Designing a minibinder for a bacterial mercury-binding protein

A metal-binding site poses an awkward chemical problem for a protein binder. On the periplasmic component of the bacterial mercuric transport protein, a small polar patch of cysteines, histidine and asparagine lies near a tyrosine, an isoleucine and a run of acidic side chains. Covering this surface means displacing water from polar and charged groups, and a binder has to make up that cost.

The target sequence is: MKETTLSVIGMTCNHCKASVESALSEVEGVQHATVSLEQNQVTVQHEDVPRERLVDAIEEIGYDVPTA

The starting design, a 94-residue minibinder, is: SPEDREFSSLTLFLELGDLTIRGELVGKTLTATVFYKGKILSGTEKIKRVTPKAIANRIADIVMDELEKVDPKAATLKLFNALKKRIFEIIIAQ

All structures here are computed, and every shift in binding reflects how a structure prediction model rates that variant's interface, with nothing measured.

In the starting model, a binder loop sets Lys48 and Arg49 against the target's acidic Asp56, Glu59 and Asp64. The binder's first helix runs past target residues Ile61, Gly62 and Tyr63 toward the cysteines, while its second helix and the loop before it meet target His15 and Ser19. Each round changes the best design so far and is judged against it.

Round 1 makes K53F, which is expected to reduce affinity sharply. Lys53, on the binder's first helix, rests against target Ile61, and the phenylalanine does too, so the contacts alone do not explain the loss. A flexible, positive side chain may suit this spot beside target Glu60 better than a rigid ring.

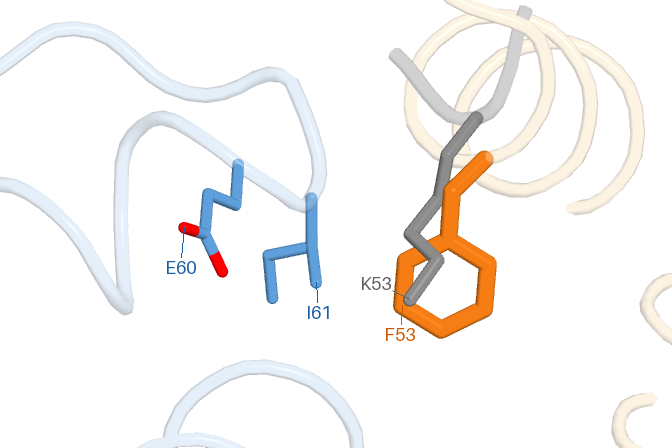
K53F near target Glu60 and Ile61, with the old side chain in gray, the new one in orange and target residues in blue. The close-ups each come from a single predicted structure, whose polar contacts are dashed; the text counts only contacts that most of the models share.

In round 2, R22K is predicted to be neutral. This position is on the binder's second strand, where neither arginine nor lysine makes a lasting contact with the target. The swap also preserves the charge. Arg22 stays.

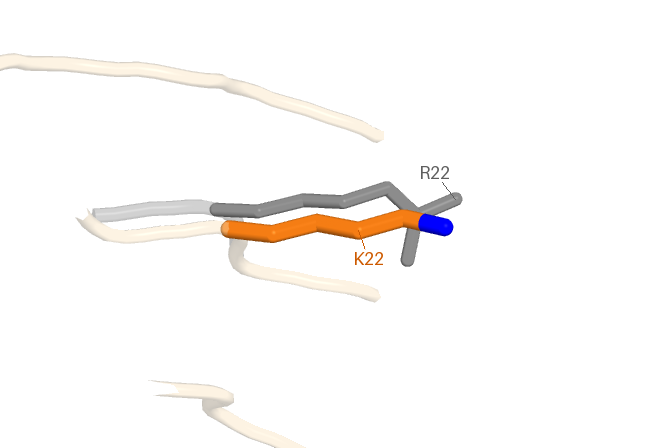
R22K, with no target residue near enough to draw.

Round 3 combines R58Q/E68G, and the calculation strongly disfavors the pair. Both sit on the binder's first helix. Arg58 hydrogen bonds to the backbone of target Gly62 and lies against Gly62 and Tyr63, while Glu68 hydrogen bonds to target Asn14. With both replaced, the model cannot place the binder reliably, and the loss cannot be assigned to either change.

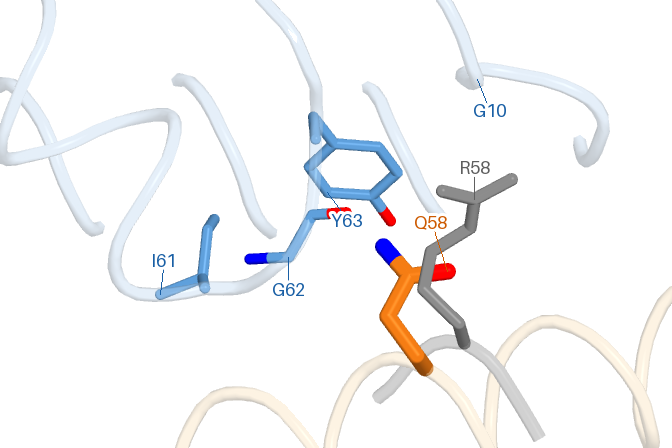
R58Q with target Gly10, Ile61, Gly62 and Tyr63.

D65V, in round 4, is computed to be favorable. Asp65, on the binder's first helix, only grazes target Thr12 and Cys13. Valine nestles against both, and the binder's neighboring Met64 now reaches Cys13 too. Threonine's methyl group and cysteine's sulfur are reasonable partners for a small hydrophobic side chain, which is probably easier to bury here than a carboxylate. This becomes the best design so far, and Val65 is carried forward.

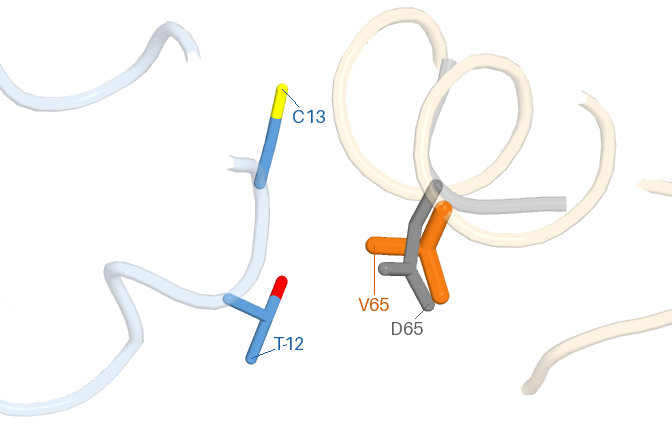
D65V beside target Thr12 and Cys13.

Round 5 tries R58G, and the change is predicted to be highly deleterious. Glycine gives up the binder arginine's hydrogen bond to the target's Gly62 backbone and its contact with Tyr63, and no dependable arrangement of the complex emerges. Glycine also tends to destabilize helices. Together with round 3, this suggests that the long arginine side chain helps anchor the binder.

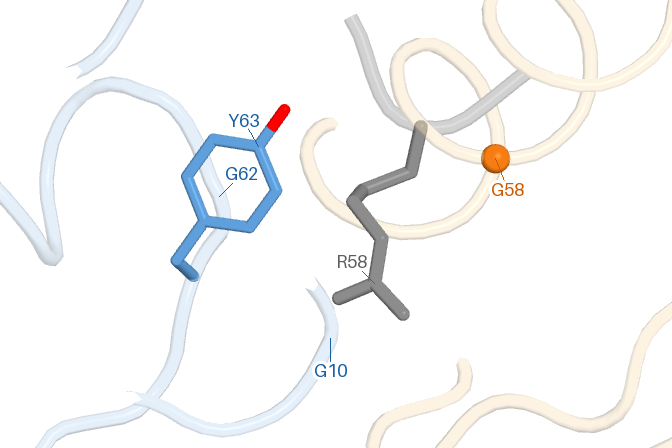
R58G with target Gly10, Gly62 and Tyr63.

The calculation heavily disfavors K84Y in round 6. Lys84, on the binder's second helix, hydrogen bonds to target Ser19, whereas tyrosine finds no stable partner. The first helix rearranges its contacts as well. Binder Asn57 and Arg58 gain hydrogen bonds to target Tyr63 and the Gly10 backbone, respectively, but binder Lys53 leaves target Ile61, and binder Asp61 loses both its contact with target Cys13 and its hydrogen bond to Tyr63. Losing the lysine seems to unsettle the fit well beyond its own position.

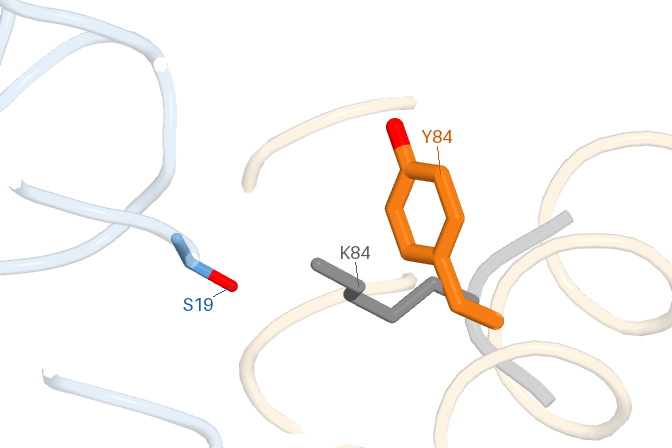
K84Y near target Ser19.

Round 7 brings E45R, which is expected to reduce affinity. On the binder's fourth strand, glutamate and arginine alike just brush target Thr12. The differences lie elsewhere: the salt bridge to target Asp64 passes from binder Lys48 to binder Arg58, Lys48 takes up hydrogen bonds with target Asp64 and Val65, and binder Asp61 no longer rests on target Tyr63. The added positive charge may disturb the existing pairings, though the link is indirect.

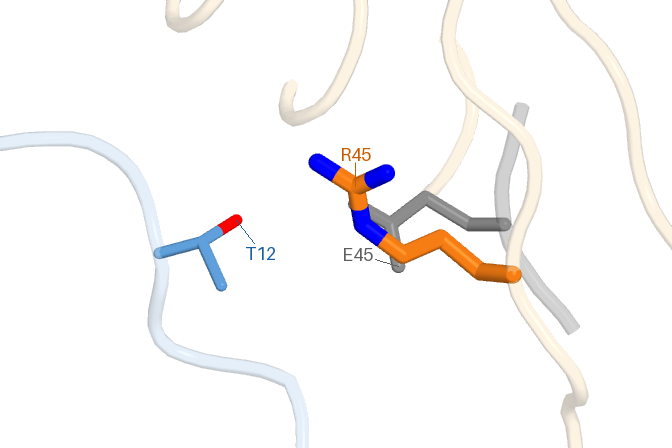
E45R near target Thr12.

In round 8, E68L is computed to be unfavorable. Leucine cannot make the hydrogen bond that binder Glu68 forms with target Asn14, and it only skims target Cys13. Binder Asp61 and Val65 also lose their hold on Cys13. At this stage, a polar side chain seems to help seat this end of the helix against the cysteine loop.

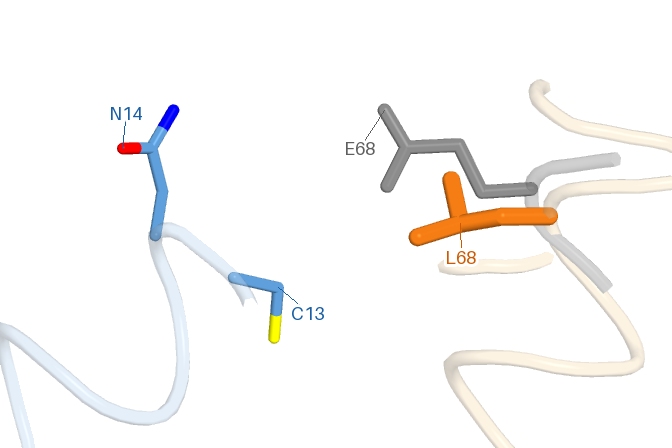
E68L with target Cys13 and Asn14.

K53R follows in round 9 and is predicted to be deleterious. Arginine keeps the positive charge but makes only glancing contact with target Glu60 and Ile61, where the binder's lysine lies firmly against Ile61. Since phenylalanine keeps the contact and arginine keeps the charge, yet both fare worse, the position may need lysine's combination of the two.

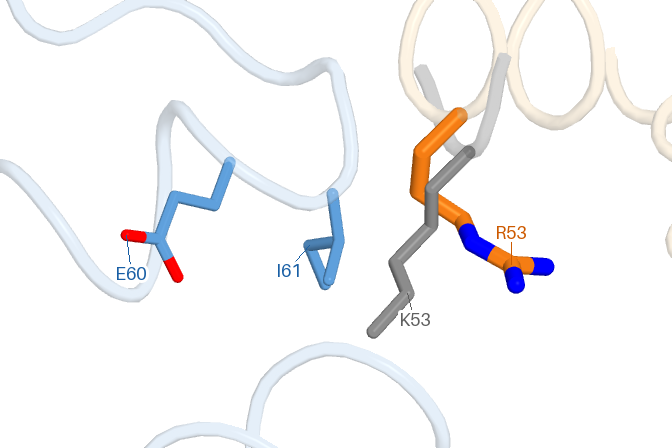
K53R with target Glu60 and Ile61.

Round 10 introduces A54M, which is expected to reduce affinity greatly. Ala54, on the binder's first helix, sits at the edge of contact with target Glu60, Ile61 and Gly62. With methionine there, the model finds no trustworthy way to dock the binder. The likely reading is that the helix passes too close to the target to admit a long side chain, so a lightly touching residue need not mean spare room.

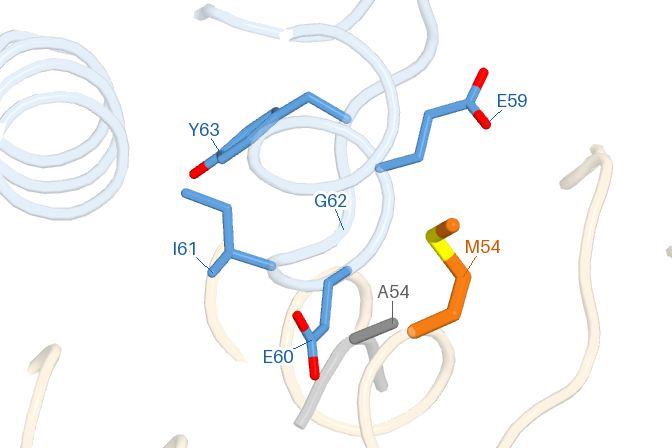
A54M with target Glu59, Glu60, Ile61, Gly62 and Tyr63.

Round 11 pairs I59M/L77P, and the calculation favors the combination. Binder position 59, in the first helix, makes no persistent target contact before or after. At the start of the second helix, proline lies against target His15 as leucine did, and binder Met64 now touches His15 too. Proline is often comfortable in a helix's first turn and may stiffen it, while methionine could adjust the binder's internal packing. Neither is tested alone, so the credit belongs to the pair, and both join the best design so far.

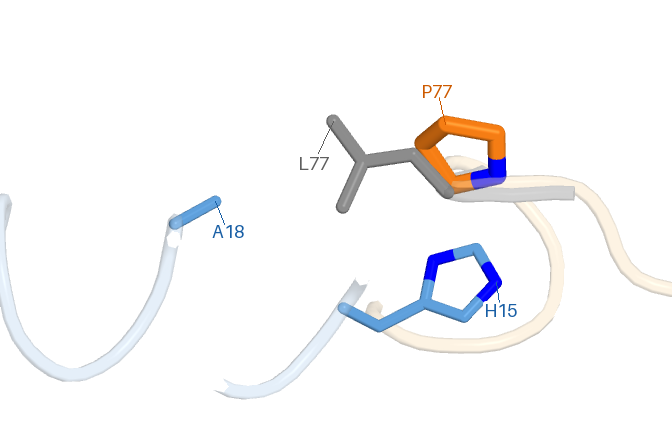
L77P with target His15 and Ala18.

For round 12 the change is K84E, computed to be very unfavorable. Glutamate is shorter than the binder lysine that donates a hydrogen bond to target Ser19, and it has the opposite charge. The predicted docking becomes unreliable. With tyrosine also faring badly, this position appears to depend on lysine's reach and positive tip.

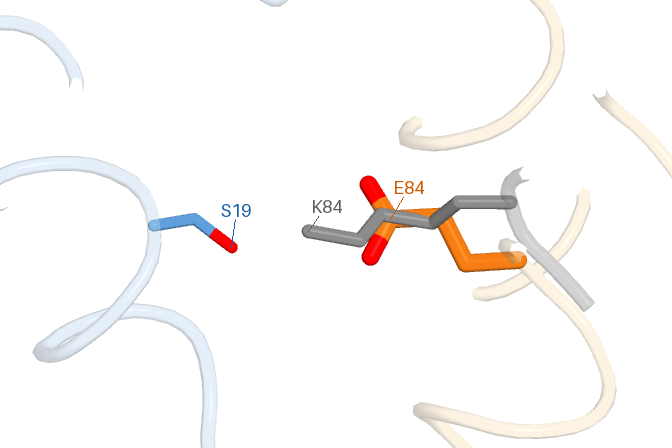
K84E near target Ser19.

F80D, in round 13, is predicted to weaken binding substantially. Phe80, on the binder's second helix, lies against target His15. Aspartate still touches the histidine, but it replaces a broad ring with a small charged group that is costly to bury, which probably accounts for much of the drop. Across the interface, binder Lys48 also loses its salt bridge to target Asp64.

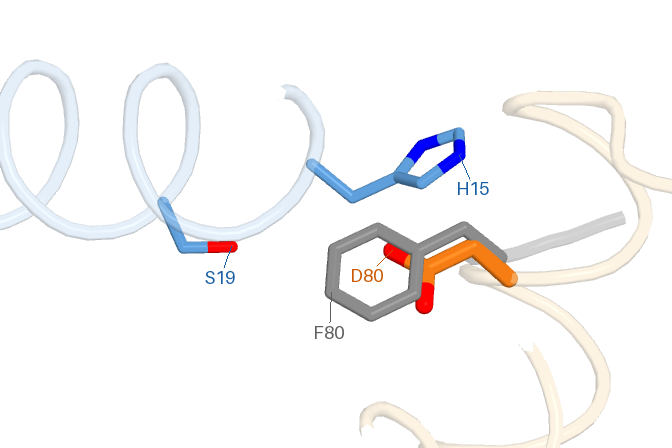
F80D with target His15 and Ser19.

Round 14 makes K48R/R49F in the binder loop, and predicted affinity is essentially unchanged. Arg48 keeps the lysine's salt bridges to target Glu59 and Asp64. Phe49 gives up the arginine's salt bridges to target Asp56 and Glu59 and lies against Glu59 and Asp64 instead. Meanwhile, binder Glu45 gains a hydrogen bond to target Thr12, and binder Val65 loses contact with that threonine. Gains and losses may simply cancel. The pair is not kept.

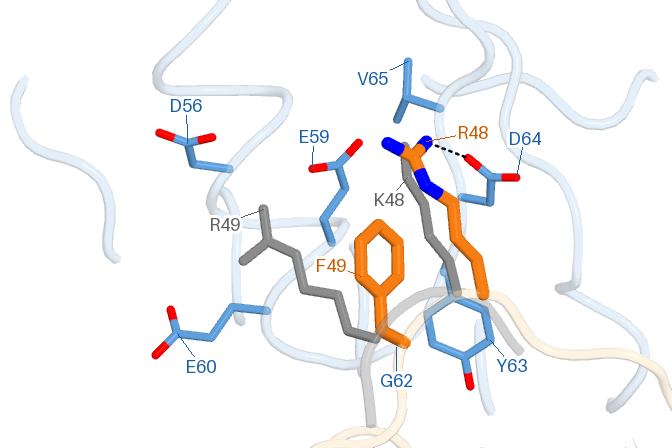
K48R/R49F with target Asp56, Glu59, Glu60, Gly62, Tyr63, Asp64 and Val65.

In round 15, R49L/E68R is strongly disfavored by the calculation. Leucine removes the salt bridges from binder Arg49 to target Asp56 and Glu59. Arginine reverses the charge of binder Glu68, which in the best design so far merely grazes target His15. The model no longer settles on a credible complex, and either change, or both, could be responsible.

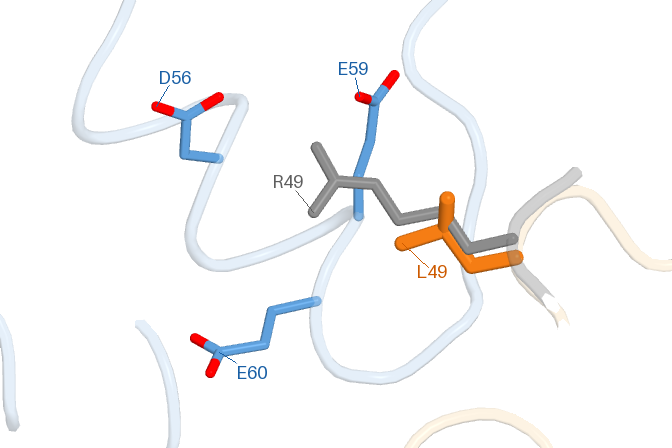
R49L with target Asp56, Glu59 and Glu60.

Round 16 tests R49V alone, which is expected to reduce affinity. Valine still touches target Glu59 but forms no salt bridges and does not reach target Glu60. Binder Lys48 also stops lying against Glu59. Arginine's charge and length both plausibly help on this acidic patch. Round 14 shows that the charge can be spared in one setting, though there a large ring takes its place and Arg48 sits next door.

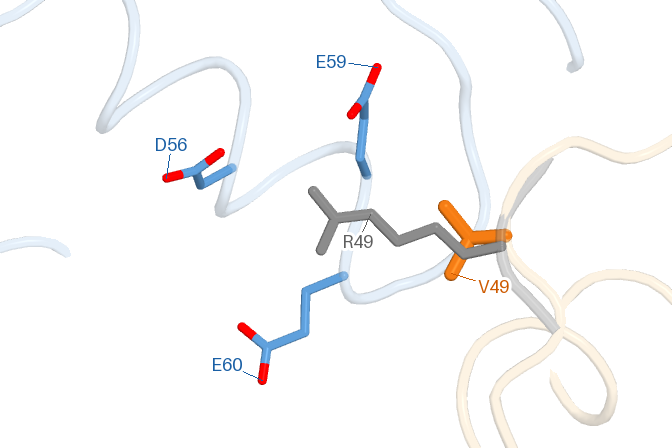
R49V with target Asp56, Glu59 and Glu60.

D61E, in round 17, is predicted to be severely deleterious. The binder's Asp61, in the first helix, hydrogen bonds to target Tyr63 and rests against it. Glutamate keeps the hydrogen bond but lies against target Cys16 instead. Binder Lys48 also loses its packing with target Glu59, and binder Val65 its contact with target Thr12. The extra methylene may push the helix out of position, so even a conservative swap can be costly in the middle of an interface.

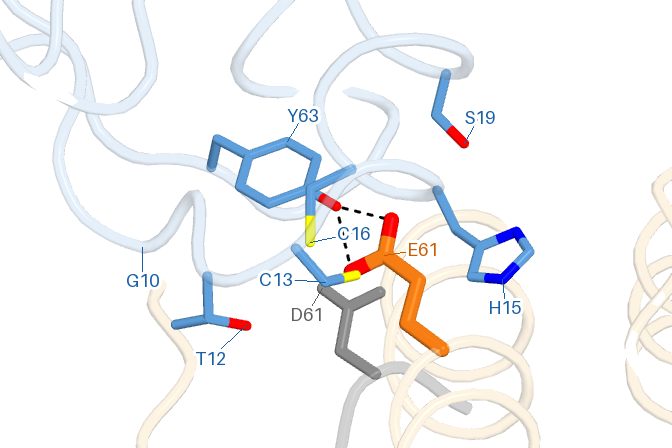
D61E with target Gly10, Thr12, Cys13, His15, Cys16, Ser19 and Tyr63.

Round 18 makes F80Y, which is expected to enhance affinity. The binder keeps an aromatic ring against target His15, and the new hydroxyl hydrogen bonds to target Ser19. Set beside the aspartate result, this suggests that polarity helps here when it comes on a ring that preserves the packing. Tyr80 becomes part of the best design so far.

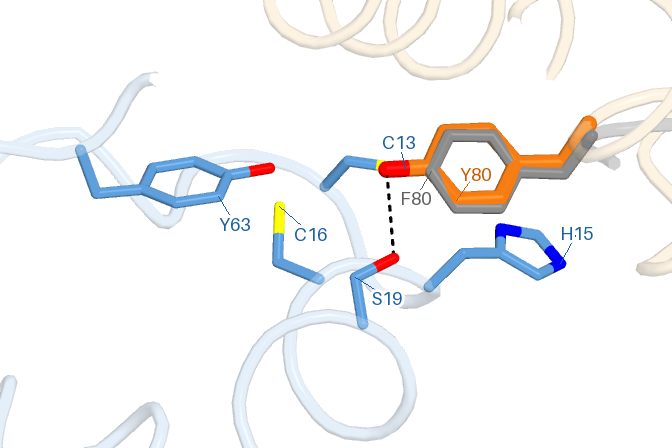
F80Y with target Cys13, His15, Cys16, Ser19 and Tyr63.

In round 19, E45I is computed to be neutral. Isoleucine loses the binder glutamate's faint contact with target Thr12. Binder Arg58 gains a hydrogen bond to the target's Gly10 backbone, while binder Lys48 no longer packs against target Asp64. The negative charge at position 45 thus seems dispensable, and the loss in round 7 more likely comes from adding arginine. Glu45 stays.

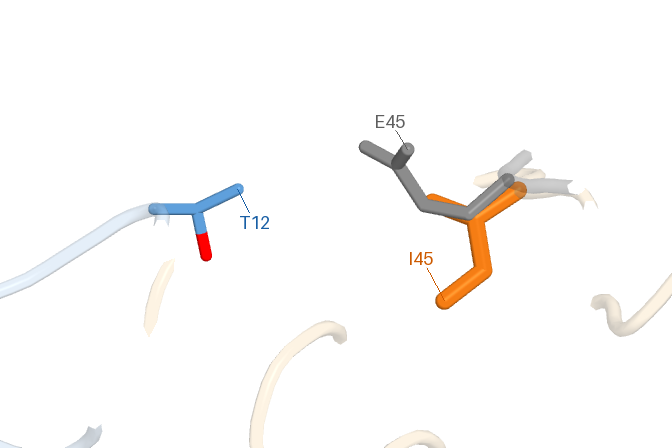
E45I near target Thr12.

The best design overall is the one from round 18, carrying I59M/D65V/L77P/F80Y. It is predicted to bind far better than the starting design, and the model is confident in its interface.

Its sequence is: SPEDREFSSLTLFLELGDLTIRGELVGKTLTATVFYKGKILSGTEKIKRVTPKAIANRMADIVMVELEKVDPKAATPKLYNALKKRIFEIIIAQ

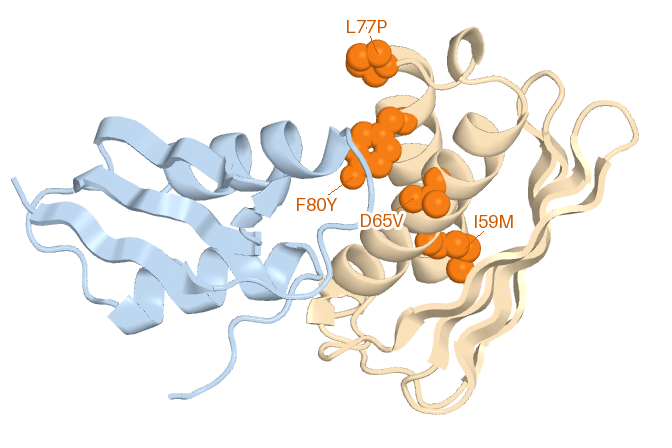
The whole final complex, with the target in pale blue, the binder in pale orange and side chains that differ from the start as orange spheres.

The predictions favor a binder that matches each part of this site separately. At the target's acidic Asp56, Glu59 and Asp64, they favor long positive side chains at binder positions 48 and 49, with Arg48 and Phe49 together an equally rated alternative. Along target Ile61, Gly62 and Tyr63, the modelled interface rests on binder Lys53, the backbone-binding Asn57 and Arg58, and the short Asp61, with a small residue at position 54.

Around the target's cysteine loop, the calculations favor modest hydrophobic contact, with binder Val65 on Thr12 and Cys13, and binder Met64 between Cys13 and His15. Target His15 also meets the binder's Ala75 backbone and Pro77, the latter favored in company with Met59. Binder position 80 does best with an aromatic ring that covers His15 and offers a hydroxyl to target Ser19, and position 84 with a lysine that reaches the same serine.

The predictions weigh against bulk at binder position 54, extra length at 61, stripping the side chain from 58, and the replacements tried for the lysines at 53 and 84. They also disfavor aspartate at 80, valine at 49, leucine at 68 and arginine at 45. Keeping the charge is no guarantee at this interface, where the length and shape of a side chain appear to matter as well.